# Designing a minibinder for a Streptomyces M23 peptidase domain

The target is an M23 peptidase domain-containing protein from Streptomyces: MRAWPALLVPAALLPALIPAPVPPHPPPRPAAASDPLVPAVARTWPLAGRPTVLRGWSPPATPYGPGHRGVDLAAAPGTAVRAVAAGRVTFAGRVAGRGVISVELADTGTDPPLRTTYEPVRASVRKGDTVNPGTPVGTLEPSAAHCPDGCLHWGLRSGSAYLNPLSLLPPWFLGGAPPRLLPVLGVPLP

The starting binder has 65 residues: QEESIFKEPLNKEDMKLMKEFIREKGKDLGIEADPDDKDFDPDDLEEDLPEIMRAFEKWLREKRQ

The target's site consists of strands and adjoining loops. It includes the basic residues Arg88, Arg98, Arg115, Lys127 and Arg157, the acidic Glu119, the polar Ser102, Thr117 and His153, and hydrophobic surfaces at Tyr64, Phe91 and Val95. The binder meets it mainly through loops and its second helix.

All structures and binding outcomes here are computed predictions, not laboratory measurements.

## Tryptophan in place of Lys7

Does tryptophan in place of the binder's Lys7 affect binding? It seems to: predicted binding weakens. Both side chains only graze the target's Pro63, so the large ring finds no new surface to cover. The contacts do not explain the loss, and the starting design stays.

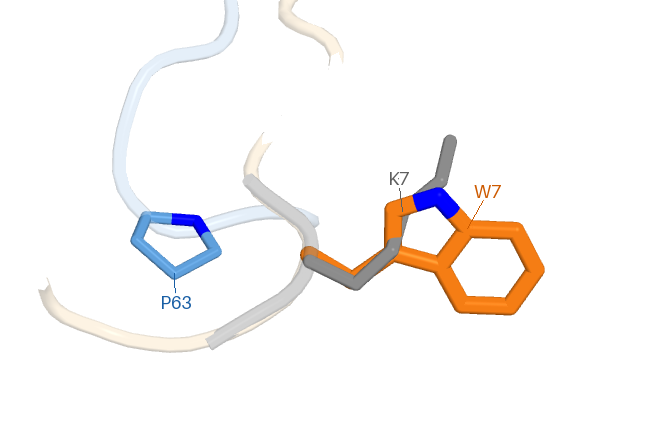
Tryptophan in place of Lys7 near the target's Pro63, with the old side chain gray, the new one orange and target residues blue. Here and below, any dashes link polar atoms that lie close in one sampled model; the discussion ignores those that don't recur across predictions.

## Leucine in place of Phe6

Does leucine in place of Phe6 give better affinity than the starting design has? No, predicted affinity is poorer. Either loop residue rests against the target's Tyr64, and the binder's Leu49 gains contact with the target's Tyr162. A flat aromatic ring may suit Tyr64 better than a smaller, branched side chain does. Phe6 stays.

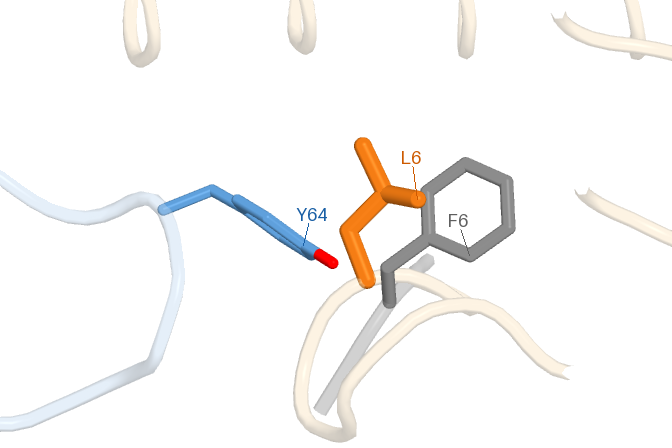
Leucine in place of Phe6, with the target's Tyr64.

## Glutamine in place of Glu47

With glutamine in place of Glu47, how does the binder compare with the starting design? It is predicted to bind better. In the second helix, Glu47 lies against the target's His68 and His153 and hydrogen-bonds to the backbone of Arg69. Gln47 instead sits against Glu119 and His153, hydrogen-bonding to Glu119 through its backbone and also to His153.

The binder's neighboring Glu46 and Asp48 already put negative charge near Glu119, so a neutral amide plausibly eases repulsion while remaining polar. This becomes the best design so far, and Gln47 is carried forward.

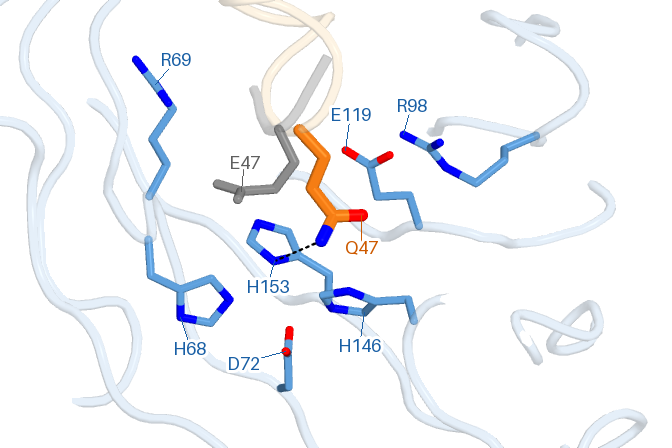
Glutamine in place of Glu47, with target residues including His68, Arg69, Glu119 and His153.

## Threonine in place of Leu10

What happens to binding with threonine in place of Leu10? Predicted binding gets much weaker. Leu10, in a loop, nestles against the target's Tyr64 and hydrogen-bonds to it through the backbone. Thr10 keeps no lasting contact with the target, and the binder's Glu46 stops packing against the target's His153. Threonine may be too short to hold this loop on the tyrosine. Leu10 stays.

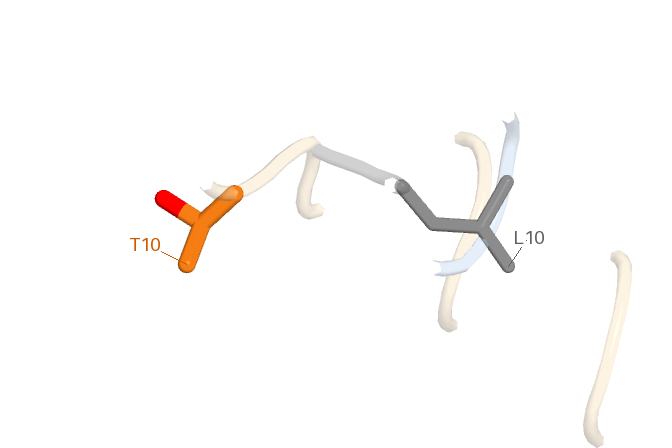
Threonine in place of Leu10, with the old binder overlaid on the new pose.

## Aspartate in place of Glu8

Is the binder worse than the best design so far with aspartate in place of Glu8? No, it is predicted to bind about the same. Both acids merely brush the target's Pro63 and Tyr64, so shortening this loop side chain changes little. The mutation is not kept.

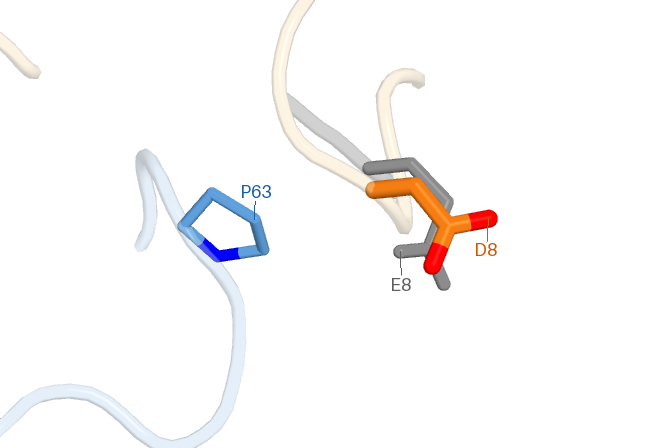
Aspartate in place of Glu8, with the target's Pro63.

## Alanine in place of Leu10

Does alanine in place of Leu10 change how the binder holds the target? It appears to: predicted binding weakens greatly. Like threonine, alanine loses both the packing and the backbone hydrogen bond with the target's Tyr64. Since a small nonpolar residue fares as badly as a small polar one, leucine's bulk probably matters, perhaps by holding the backbone in position. Leu10 is retained.

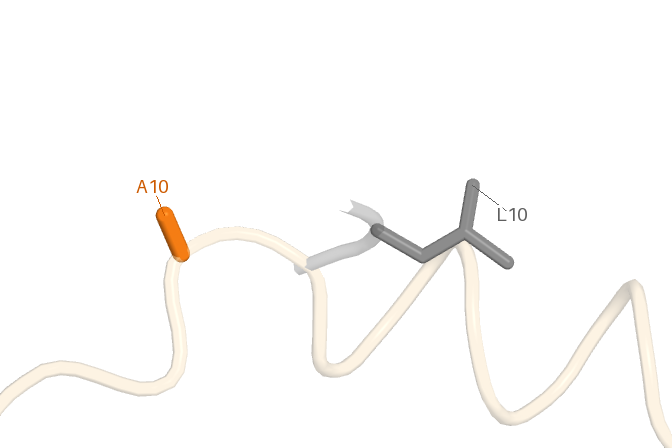
Alanine in place of Leu10, with the old binder overlaid on the new pose.

## Glutamine in place of Asp44

Does glutamine in place of Asp44 give better affinity than the best design so far? No, the modelled affinity is poorer. From its loop, Asp44 forms salt bridges with the target's Arg115 and Arg157, and packs against and hydrogen-bonds to Ser102. Gln44 trades all this for contact with Phe91.

Other binder residues adjust: Asp41 gains a salt bridge to Arg115, for example, while Asp39 loses its backbone hydrogen bond to that arginine. The rearrangement apparently cannot replace an acid seated between positive charges. Asp44 stays.

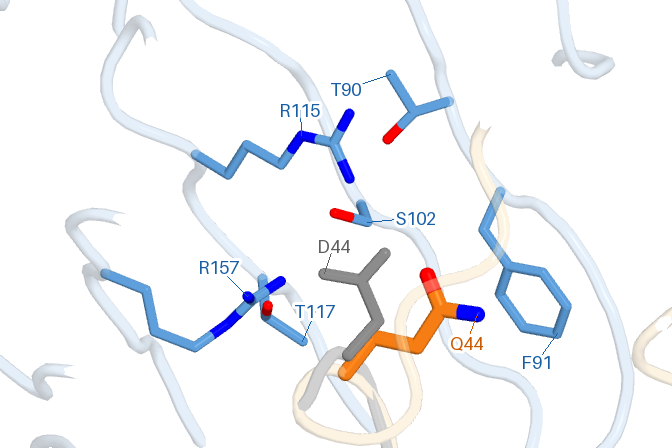
Glutamine in place of Asp44, with target residues including Phe91, Ser102, Arg115 and Arg157.

## Histidine in place of Asp44

With histidine in place of Asp44, how does the binder compare with the best design so far? It is predicted to bind far worse. His44 also touches only the target's Phe91, giving up Ser102 and the arginines, and Asp41 again picks up Arg115. Both replacements are larger than aspartate and lack its charge, so either property could matter. Histidine's rigid ring may be especially hard to accommodate. Asp44 is retained.

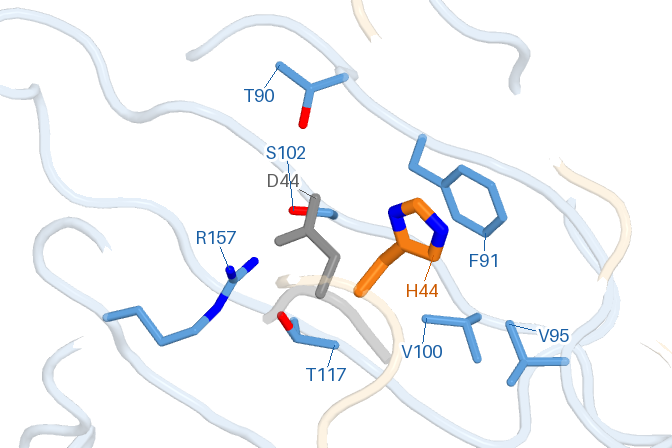
Histidine in place of Asp44, with target residues including Phe91, Ser102 and Arg157.

## Phenylalanine in place of Leu45

What happens to binding if phenylalanine goes in place of Leu45? It is predicted to improve. Leu45, just before the second helix, touches the target's Val95. Phe45 keeps that contact and also reaches Phe91, probably covering more of this hydrophobic patch.

The gain comes despite some apparent costs. The binder's Lys38 now lies near the target's like-charged Arg88 and Lys127, and Gln47 loses its hydrogen bond to His153. Phe45 joins Gln47 in the best design so far.

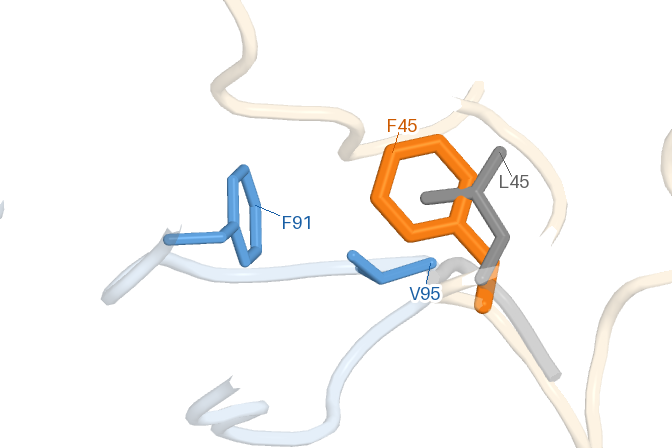
Phenylalanine in place of Leu45, with the target's Phe91 and Val95.

## Phenylalanine in place of Ala33

Is the binder worse than the best design so far with phenylalanine in place of Ala33? Yes, it is predicted to bind worse. Both loop residues contact the target's Phe91, and the binder even gains backbone hydrogen bonds from Leu29 to Ala96 and from Glu46 to Glu119. The contacts offer no clear explanation, though another ring may crowd a patch that Phe45 already occupies. Ala33 stays.

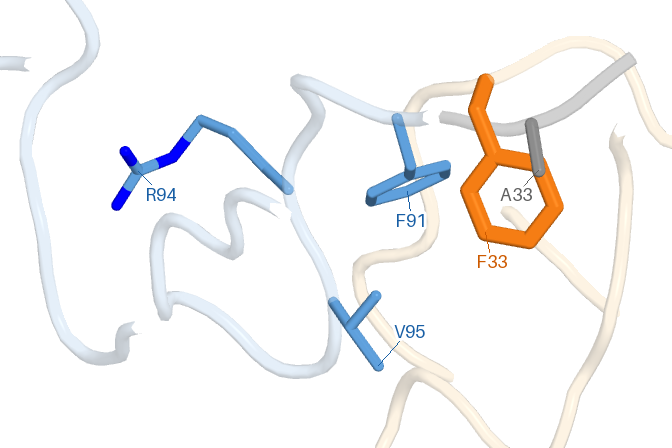
Phenylalanine in place of Ala33, with the target's Phe91, Arg94 and Val95.

## Threonine in place of Glu2

Does threonine in place of Glu2 affect binding? In the prediction, it does not appear to. Near the binder's amino terminus, neither residue touches the target consistently, so removing the charge disturbs no contact. The mutation is not kept.

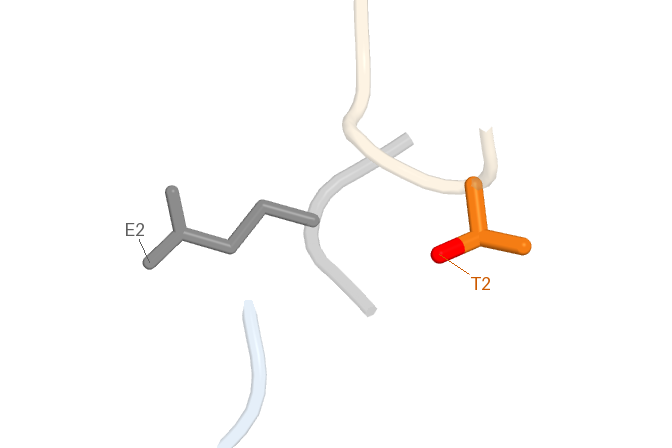
Threonine in place of Glu2, with the old binder overlaid on the new pose.

## Leucine in place of Glu46

Does leucine in place of Glu46 give better affinity than the best design so far? No, computed affinity is poorer. In the second helix, Glu46 lies against the target's Arg69, Thr117 and Tyr162 and hydrogen-bonds to Thr117 and His153. Leu46 fits against Thr117, Glu119, His153 and Tyr162, but its side chain cannot form hydrogen bonds. Covering these polar groups without satisfying them probably costs more than the packing returns. Glu46 stays.

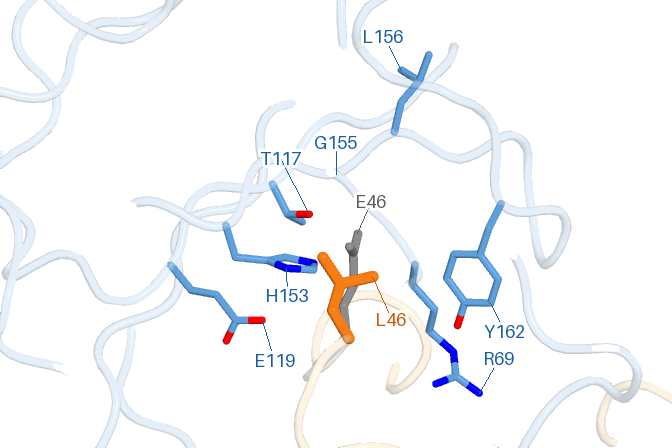
Leucine in place of Glu46, with target residues including Arg69, Thr117, Glu119, His153 and Tyr162.

## Leucine in place of Ile52

With leucine in place of Ile52, how does the binder compare with the best design so far? It is predicted to bind comparably. Ile52, in the second helix, only skims the target's Val95, and Leu52 loses that touch. So marginal a contact seems to contribute little. The mutation is not kept.

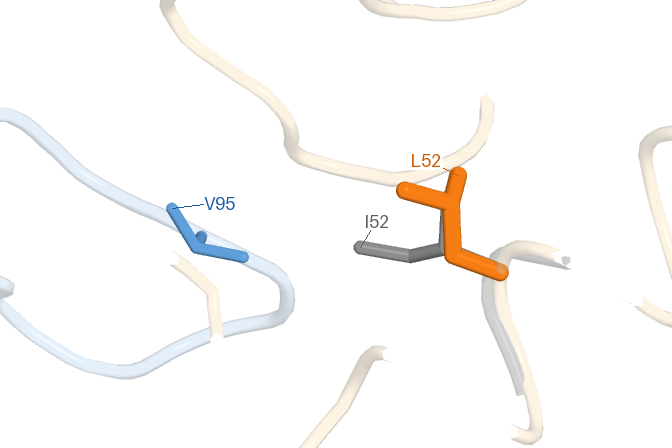
Leucine in place of Ile52, with the target's Val95.

## Glycine in place of Asp41

What happens to binding with glycine in place of Asp41? Predicted binding gets weaker. Asp41 lies against the target's Arg157 and forms a salt bridge with it, whereas Gly41 has no persistent target contact. The binder's Asp44 also stops packing against Ser102.

Asp43 gains a hydrogen bond to the target's Ser160, and Lys38 moves clear of the nearby positive charges, but these changes do not compensate. The lost salt bridge, perhaps with a looser loop, is the likely cause. Asp41 stays.

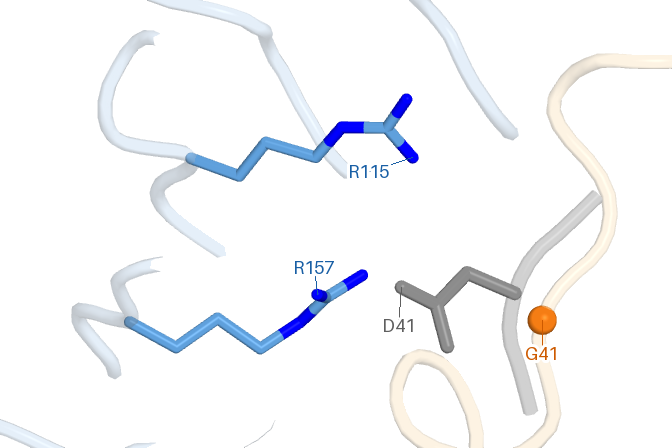
Glycine in place of Asp41, with the target's Arg115 and Arg157.

## Lysine in place of Glu2

Is the binder worse than the best design so far with lysine in place of Glu2? No, it is expected to bind about the same. Lys2 also stays off the target. Negative, neutral and positive residues fare alike here, suggesting that charge matters little at this position. The mutation is not kept.

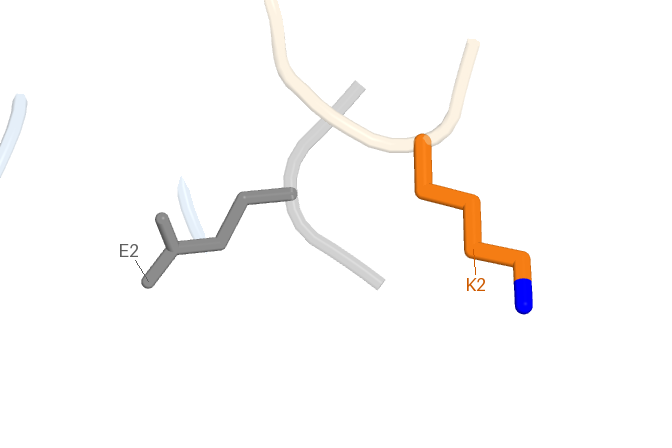
Lysine in place of Glu2, with the old binder overlaid on the new pose.

## Glycine in place of Asp43

Does glycine in place of Asp43 affect binding? It does not seem to: predicted binding is roughly unchanged. Asp43 rests on the target's Arg157 without a salt bridge and hydrogen-bonds to Tyr162 through its backbone. Gly43 keeps that bond and adds a backbone hydrogen bond to Arg157. Unlike Asp41, this loop residue appears to work mainly through its backbone. The mutation is not kept.

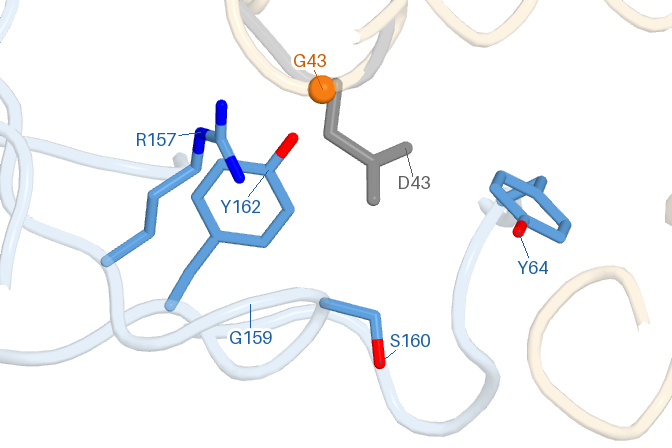
Glycine in place of Asp43, with target residues including Arg157, Ser160 and Tyr162.

## The best design

The best design overall carries glutamine in place of Glu47 and phenylalanine in place of Leu45: QEESIFKEPLNKEDMKLMKEFIREKGKDLGIEADPDDKDFDPDDFEQDLPEIMRAFEKWLREKRQ

It is predicted to bind far better than the starting design, and its interface is modelled with confidence.

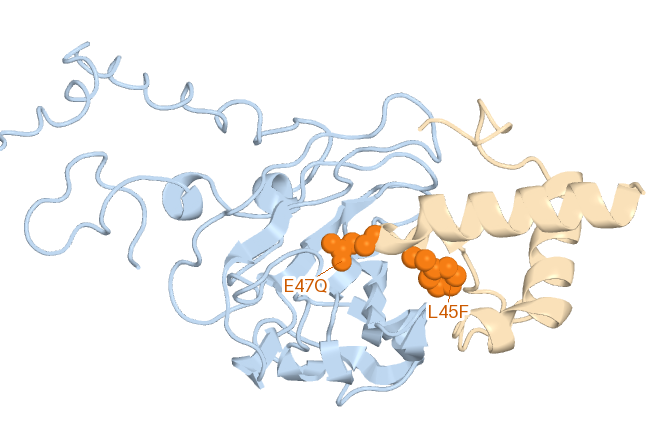
The final complex, with the target pale blue, the binder pale orange and the side chains that differ from the start as orange spheres.

## What this target wants from a binder

The predictions favor large hydrophobic side chains against the target's Tyr64, above all the binder's Leu10, supported by Phe6. On the target's Phe91 and Val95, they favor an aromatic ring at binder position 45 with a small residue at 33.

The target's arginines favor acids: Asp44 between Arg115 and Arg157, and Asp41 against Arg157. The binder's Asp37, Asp39 and Asp48 also form modelled salt bridges, though their importance is untested. Position 46 favors glutamate, which hydrogen-bonds to the target's Thr117 and His153, while position 47, beside the target's Glu119, does better with neutral glutamine.

The predictions argue against shrinking Leu10, putting larger neutral residues at 44, removing the acid at 41, making 46 hydrophobic, or adding bulky rings at 7 or 33. Binder positions 2, 8, 43 and 52 tolerate the mutations tried, with no predicted gain.